# Nanobody design against the ribonuclease P protein component of Demequina

Target sequence: MRRGSRSGRKTMVVYVERTGDASSIAGFAVSRAVGVAVVRNRVKRRLRAIAAELLPTLPAGTHLVVRALPPAAGSSYETLRRDLRDAASSALRKASL

Starting nanobody (VHH): QVQLVESGGSLVQPGGSLRLSCAASGRTIRDYAMGWFRQAPGKEREFVAAINWSGSTINYADSAKGRFTLSRDNTKNTVYLQMNSLKPDDTAVYYCAATLVALDLDRESRYDYWGQGTQVTVSS

Computed backbone of the complex, before any changes:
């Protein structure tokens, strides 16, 4: 992403951009480096569930992009949830400066 | 960046009321979730109440429910904690805090900015 802020954790990098839009959205990037298709689909499904929980807690007009890193394939749901929450919070603080 | 200043703490008798204010400067609180915490002598800081950025969700600690009311006024860049039916156990320094993410607002580690506190003493 050319504009916005980012923050990384063991399992992912999270990009945040504040916009003028009324709604918040989340996008996901899970490259082939994470694993085979079934593994990538599982990681994406888990990240989507976590993001759905997180989006209502963010200010309006927050665009969130989550890029999974290879360790995401072997990590627990709790680890992914912690990493996503922590990285999103950090990136949002940077973007709000 | 965001500076928070609490006021309104004083000495009151049991059963009394106080209204605490937390005035913000540097930035508008419009996008911030706001929380109140308190710390009694010799105890760990504990959650009292929190309000999300829109005011649509307000959470209270069990000790505050039914007695305390948290509200926000974004035009005055201020949050208020109305405390009724005060008890000696409410004696503490009360702190205001702010964060952008309204998740796990009962955990002090979630807050980025903190005030210096205002003393509330409930004693006969």
């Amino acid at each position: 992403m050319r504009r916005g802020s980012r923050s990384g954790r063991k399992t992912m990098v999270v990009y945040v951009e504040r916009t003028g839009d009324a709604s918040s959205i989340a996008g996901f990037a899970v490259s082939r480096a994470v694993g085979v298709a079934v593994v990538r689909n599982r990681v994406k499904r888990r990240l989507r569930a976590i993001a759905a929980e997180l989006l209502p807690t963010l200010p309006a007009g927050t665009h969130l992009v989550v890029r999974a890193l290879p360790p995401a394939a072997g990590s627990s749901y709790e680890t992914l949830r912690r990493d996503l929450r922590d990285a999103a919070s950090s990136a949002l603080r940077k973007a709000s400066l | 960046q965001v500076q928070l200043v609490e006021s309104g703490g004083s000495l009151v008798q049991p059963g009394g009321s106080l209204r605490l204010s937390c005035a913000a400067s540097g930035r508008t609180i419009r996008d911030y979730a706001m929380g109140w915490f308190r710390q009694a002598p010799g105890k760990e800081r504990e959650f009292v109440a929190a309000i999300n950025w829109s005011g649509s969700t307000i959470n209270y600690a069990d000790s505050a429910k039914g007695r305390f009311t948290l509200s926000r006024d974004n035009t005055k860049n201020t949050v208020y904690l109305q405390m009724n039916s005060l008890k000696p156990d409410d004696t503490a320094v009360y702190y205001c805090a702010a964060t952008l993410v309204a998740l796990d607002l009962d955990r002090e580690s979630r807050y980025d900015y903190w005030g210096q506190g205002t003393q509330v003493t409930v004693s006969s």

The target was the ribonuclease P protein component of an unclassified Demequina, or possibly one domain of it. The site lay mostly on helices, with target I50, E53, L54, P56 and T57 in one stretch and R81, R85, S89, L92 and R93 in another. Strand residue R18 and loop residues L58, P59, S96 and L97 completed it. Numbering runs sequentially along each chain and follows no antibody scheme.

Nothing here was measured: the structures were computed, and every effect on binding reflects a structure prediction model's judgment of the interface. In each round, a script made changes to the incumbent, the best design so far. The first incumbent was the starting nanobody, which the model could not place reliably on the target.

## 1. L100I and D112G

Together, the CDR3 changes L100I and D112G were predicted to impair binding. One moved a side-chain branch closer to the backbone, and the other removed a negative charge. Neither design had a dependable pose, so contacts could not explain the decline, and the pair was dropped.

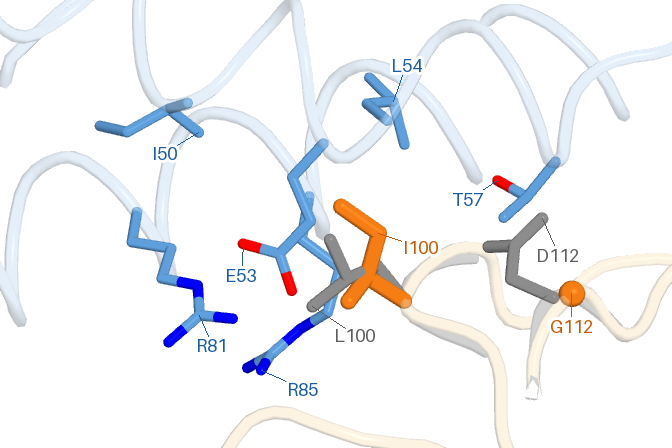
L100I and D112G with target I50, E53, L54, T57, R81 and R85, the old binder laid onto the new pose (old side chains gray, new ones orange, target residues blue). Dashes in these pictures mark polar contacts in a single prediction; a bond that most other predictions lack is treated as absent in the text.

## 2. S109N

S109N left predicted binding about the same. Trading this CDR3 hydroxyl for a larger, still neutral amide left the nanobody's placement uncertain, and the starting design remained the incumbent.

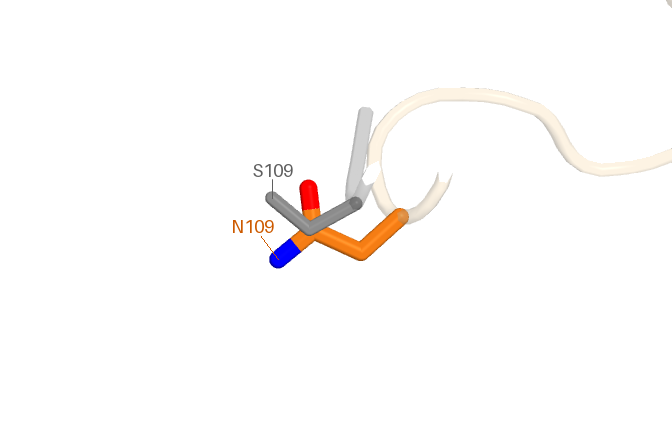
S109N, with no target residue near enough to be drawn.

## 3. R110E

With R110E, the nanobody was more likely to bind, by the model. A credible pose appeared, in which CDR3 residue E110 lay against target R85 and shared a backbone hydrogen bond with it. Reversing the charge plausibly removed repulsion from this arginine-rich surface. The variant became the incumbent.

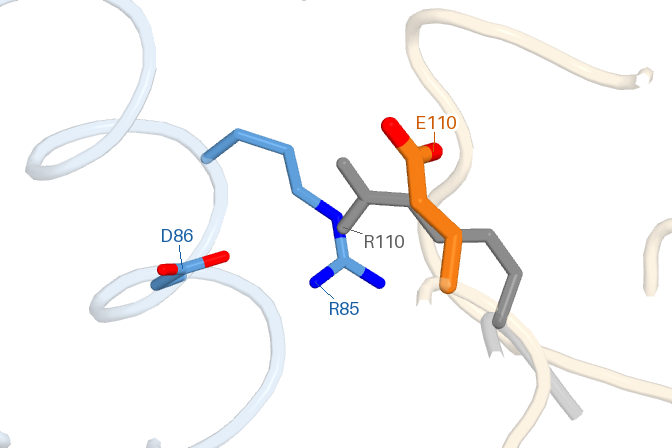
R110E with target R85 and D86.

## 4. Y113F

Y113F made no appreciable difference to predicted binding. The CDR3 tyrosine had only grazed target R93, whereas phenylalanine rested against it more fully. Neither the hydroxyl nor the closer contact appeared to matter much, and Y113 stayed.

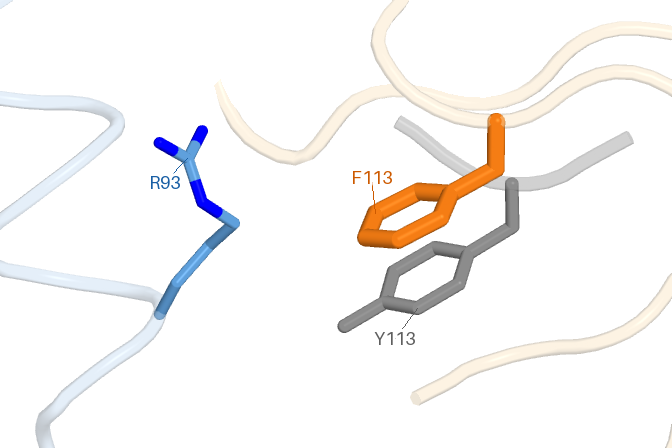
Y113F with target R93.

## 5. D104W

D104W was predicted to impair binding severely. In CDR3, D104 had formed a salt bridge with target R81, which the bulky, neutral tryptophan could not reproduce. The variant had no reliable pose and was discarded. Lost charge, added bulk or both may have been responsible.

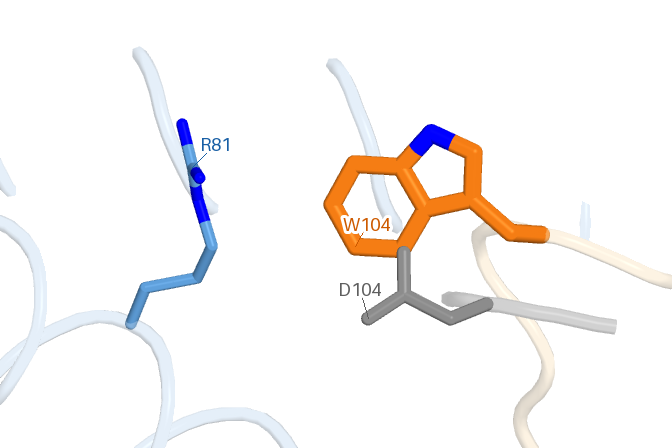
D104W with target R81.

## 6. L103V

L103V made binding much less likely, by the model. CDR3 residue L103 had nestled among target E53, L54, R81 and R85, where leucine and the carbon stems of charged side chains offer nonpolar surface. Valine, shorter and branched next to the backbone, probably filled this space poorly. The pose became uncertain, and leucine stayed.

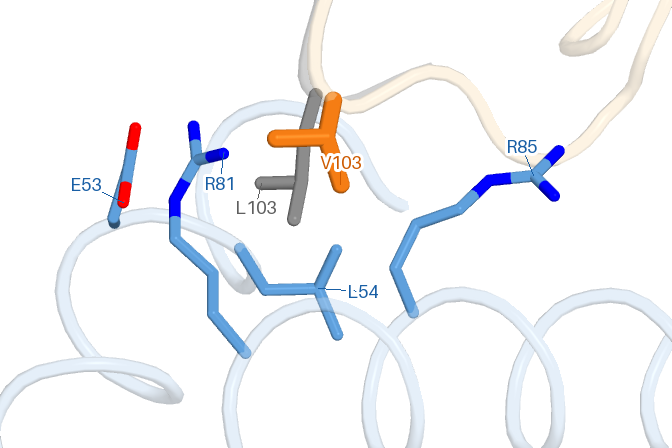
L103V laid onto the earlier design's pose, with target E53, L54, R81 and R85.

## 7. D112Q

For D112Q, the prediction was impaired binding. CDR3 residue D112 had only brushed target S89 and R93, so its contacts did not explain why glutamine left the placement in doubt. A negative charge may have helped near the target's arginines even without a direct pairing. The incumbent stood.

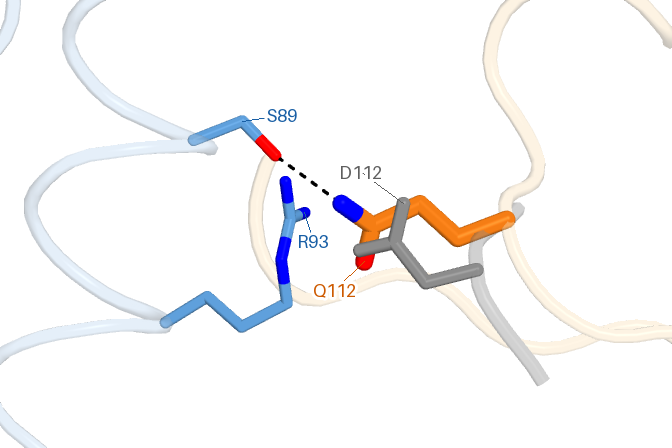
D112Q with target S89 and R93.

## 8. D31F

The CDR1 change D31F lowered the modelled likelihood of binding. D31 had made a salt bridge with target R18 and leaned against target P59. An aromatic ring can sit well on proline but cannot supply the negative charge, which probably mattered more here. No trustworthy pose emerged, and the change was dropped.

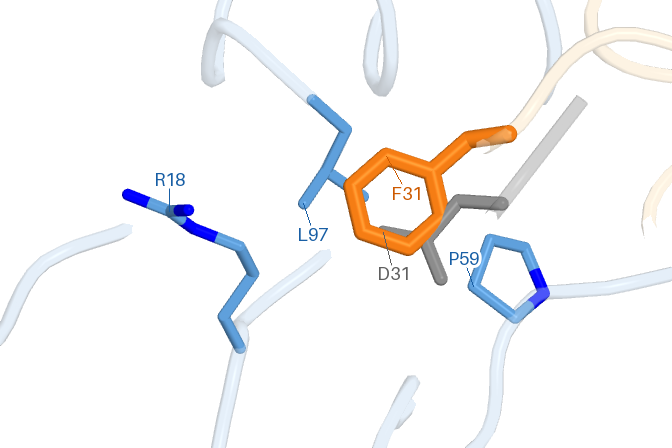
D31F with target R18, P59 and L97.

## 9. D112F

D112F was predicted to impair binding sharply, more so than glutamine had. The aspartate's light touch on target S89 and R93 gave way to an unresolved pose. Both replacements removed the charge, and the large nonpolar ring may have been an additional burden in these polar surroundings. D112 was retained.

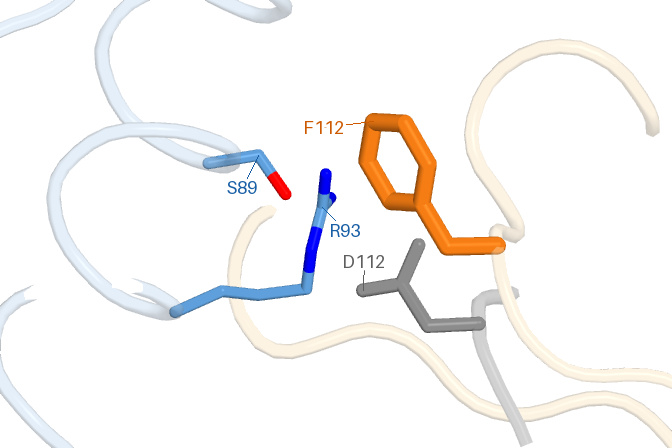
D112F with target S89 and R93.

## 10. V101N

With V101N, the model judged binding far less likely. CDR3 residue V101 had sat against target L54, L58, S89 and L92, with a backbone hydrogen bond to target R85. Asparagine is similar in size, but burying its amide among leucines would probably be costly. The model could no longer settle on a pose, and valine stayed.

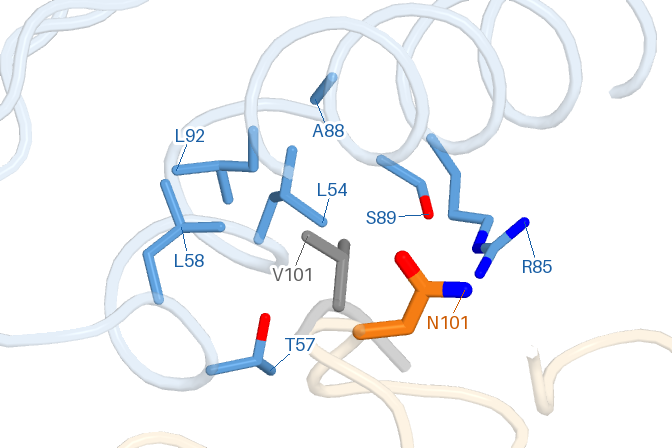
V101N laid onto the earlier design's pose, with target L54, T57, L58, R85, A88, S89 and L92.

## 11. L103I

L103I brought a large predicted loss of binding. Leucine's fit against target E53, L54, R81 and R85 gave way to an unreliable pose, although isoleucine is equally large and nonpolar. Isoleucine and valine both branch at the beta carbon, suggesting that shape mattered at this CDR3 position. The incumbent was unchanged.

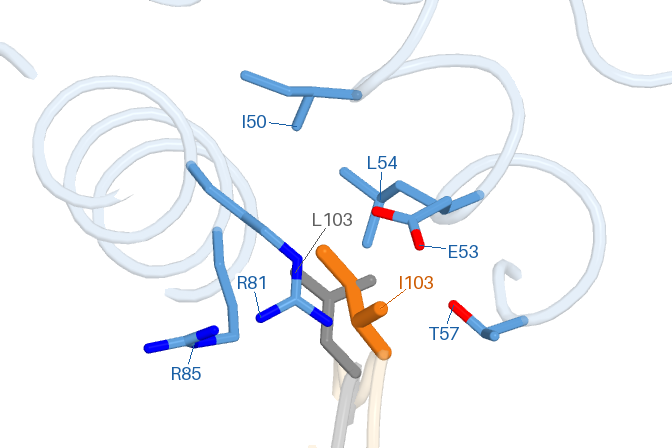
L103I with target I50, E53, L54, T57, R81 and R85.

## 12. D31H and E110L

Combining D31H with E110L was predicted to impair binding greatly. In the incumbent, D31 in CDR1 paired with target R18 and touched P59, while E110 in CDR3 contacted target R85. The variant lacked both acids and had no convincing pose. Weaker charge complementarity was a likely cause, though the loss could not be divided between the changes. Neither was kept.

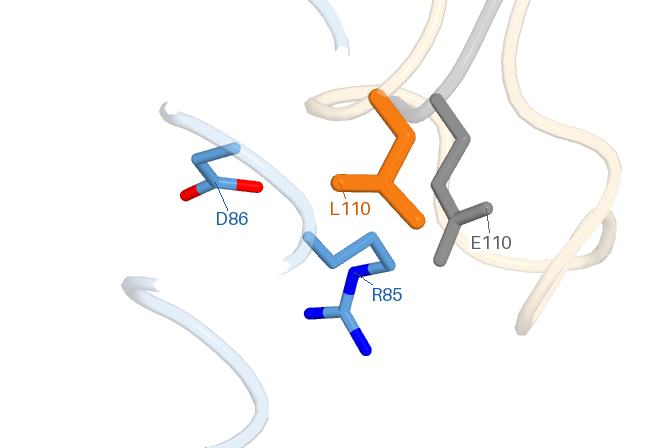
E110L with target R85 and D86.

## 13. L103D

L103D left the nanobody much less likely to bind, by the model, and was rejected. Target R81 and R85 might seem to invite an acid, but the CDR3 leucine had also touched target L54 and the negatively charged E53. With aspartate the placement was unclear, suggesting that this position needed nonpolar bulk more than charge.

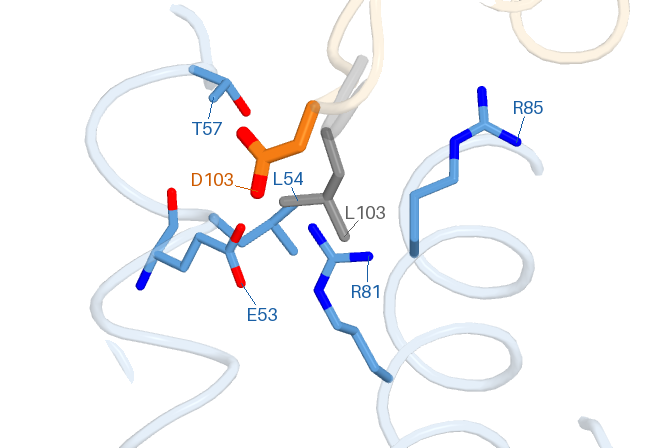
L103D laid onto the earlier design's pose, with target E53, L54, T57, R81 and R85.

## 14. W53S and L103F

W53S and L103F together were predicted to improve binding. In CDR2, W53 had lain against target T57 and L58 and hydrogen-bonded to the backbone of P56 and L58; serine only skimmed target residues T57 to A60. In CDR3, F103 kept leucine's partners and also reached target I50.

Elsewhere, binder T99 gained a hydrogen bond to target R85, and binder L105 settled against target T57. On the other hand, binder R30 came close to the like-charged target R18, binder D104 lost its salt bridge to target R81, and binder E110 no longer lay against target R85. Deeper filling by the ring and room freed by serine were both plausible reasons for the gain, but neither change was tested alone. Both entered the incumbent.

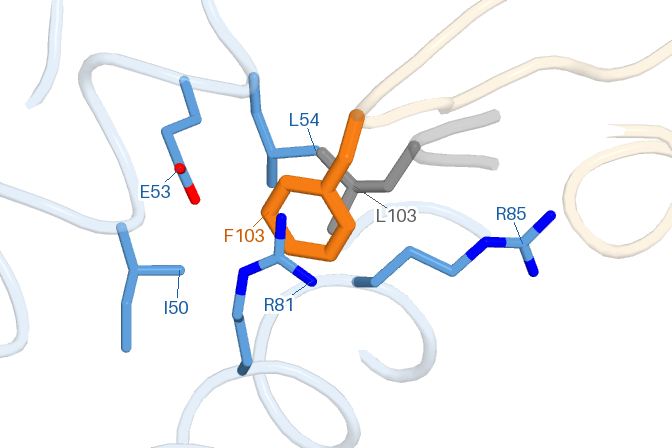
L103F with target I50, E53, L54, R81 and R85.

## 15. L105Q and D112G

The CDR3 pair L105Q and D112G made binding far less likely, by the model. L105 had covered target T57, and D112 by now formed a salt bridge with target R85. The variant gave up both a nonpolar side chain and an acid, and its pose was indeterminate. Either change could have caused the loss, and both were dropped.

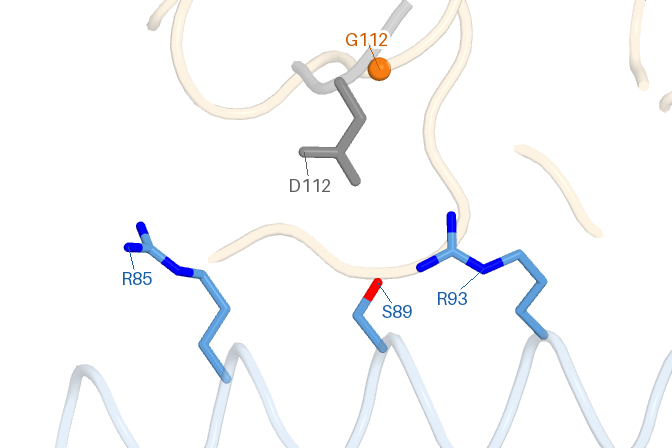
D112G with target R85, S89 and R93.

## 16. A33N

A33N was predicted to improve binding greatly. The CDR1 alanine had made no consistent contact, whereas asparagine reached target T57, resting against it and hydrogen-bonding to its backbone.

Binder R27 and N52 also gained hydrogen bonds to the target backbone, at R93 and P56 respectively. Binder V101 regained contact with target L92, and binder R30 no longer crowded target R18. The small amide seemed to seat the whole nanobody better, and this variant became the incumbent.

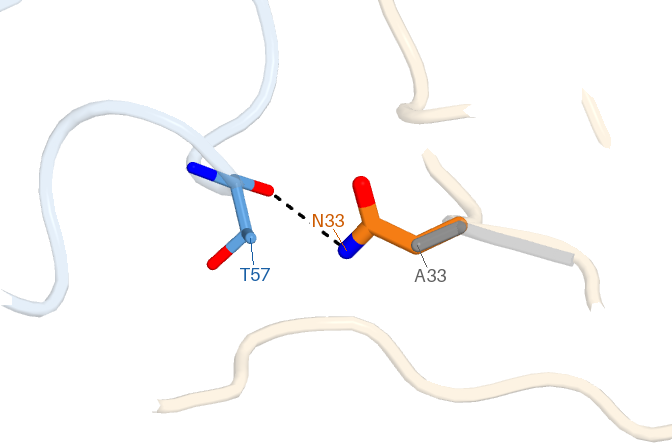
A33N with target T57.

## 17. L100Y

After L100Y, predicted binding was essentially unchanged. The CDR3 leucine had lain across target L92 and R93. Tyrosine kept these partners and added target S96, but binder V101 lost touch with target L92. The gain and loss may have cancelled, and L100 stayed.

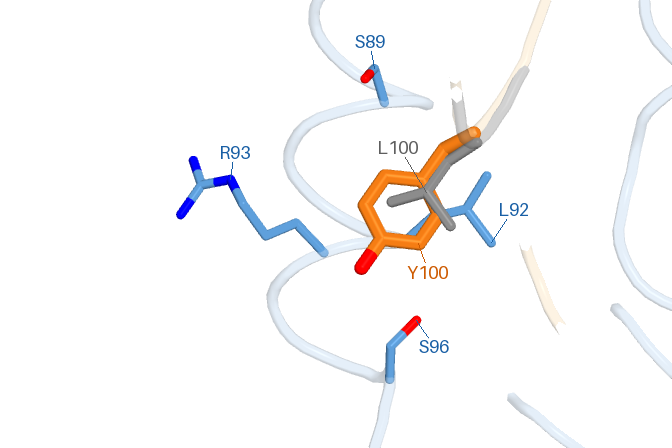
L100Y with target S89, L92, R93 and S96.

## 18. A102E

A102E caused a steep fall in the modelled likelihood of binding. A102 had held CDR3 against target T57 through a backbone hydrogen bond. Glutamate has the same backbone groups, so its long, charged side chain was the likely problem at such close quarters. The variant could not be placed with confidence and was discarded.

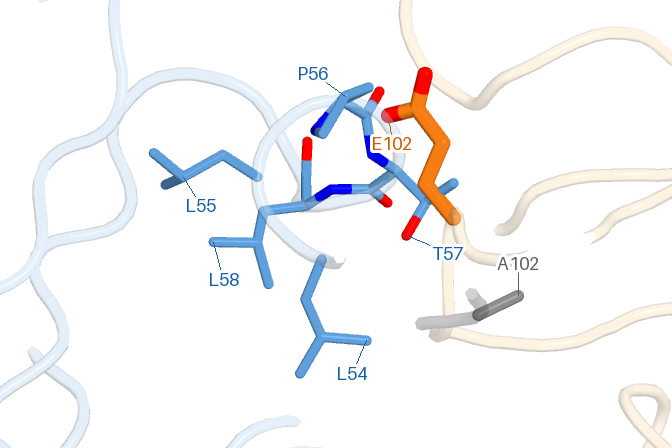
A102E laid onto the earlier design's pose, with target L54, L55, P56, T57 and L58.

## 19. L100G and F103Y

Made together in CDR3, L100G and F103Y were predicted to impair binding heavily. Glycine removed the side chain that had covered target L92 and R93, while tyrosine added a hydroxyl to the ring lodged among target I50, E53, L54, R81 and R85. Lost packing, a looser loop or a buried hydroxyl could each account for the uncertain pose. Neither change was kept.

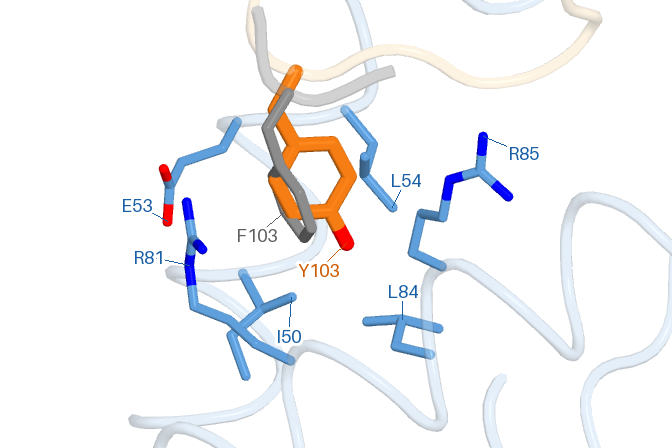
F103Y laid onto the earlier design's pose, with target I50, E53, L54, R81, L84 and R85.

## The best design

The best design came from round 16 and carried A33N, W53S, L103F and R110E. By the model, it was far more likely to bind than the starting nanobody, and its interface was predicted with confidence.

Final nanobody: QVQLVESGGSLVQPGGSLRLSCAASGRTIRDYNMGWFRQAPGKEREFVAAINSSGSTINYADSAKGRFTLSRDNTKNTVYLQMNSLKPDDTAVYYCAATLVAFDLDRESEYDYWGQGTQVTVSS

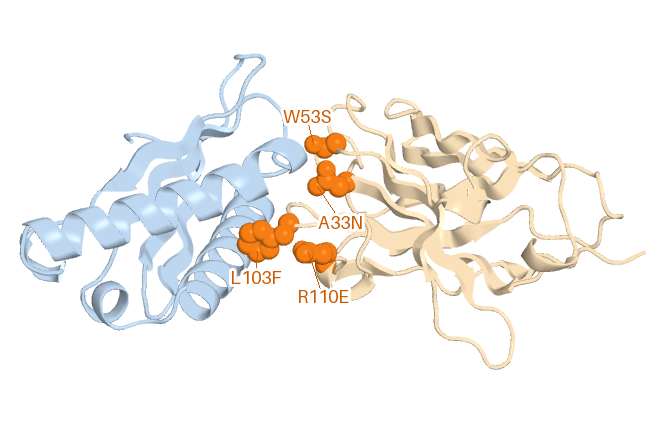
The whole final complex, with the target pale blue, the binder pale orange and the side chains that differ from the start as orange spheres.

## What the target wants from a binder

The predictions favored a nonpolar CDR3 core. Binder V101 sat among target L54, L58 and L92, with binder L100 over target L92 and R93 and binder L105 over target T57. Position 100 also tolerated tyrosine. Position 103 suited leucine or, alongside W53S, phenylalanine reaching target I50. A small residue seemed best at 102, where the backbone bonded to target T57.

Around this core, the predictions favored acids facing the target's arginines. In the final pose, binder D31 formed a salt bridge with target R18, and binder E110 and D112 did so with target R85, which also hydrogen-bonded to binder T99. Small polar side chains suited the target backbone from P56 to L58, which was engaged by binder N33, N52 and S53. Binder R27 bonded to the backbone of target R93 and S96.

The predictions argued against removing the acids at binder positions 31 and 112, or putting arginine at 110 or tryptophan at 104. They also disfavored asparagine at 101, glutamate at 102, and beta-branched or acidic side chains at 103.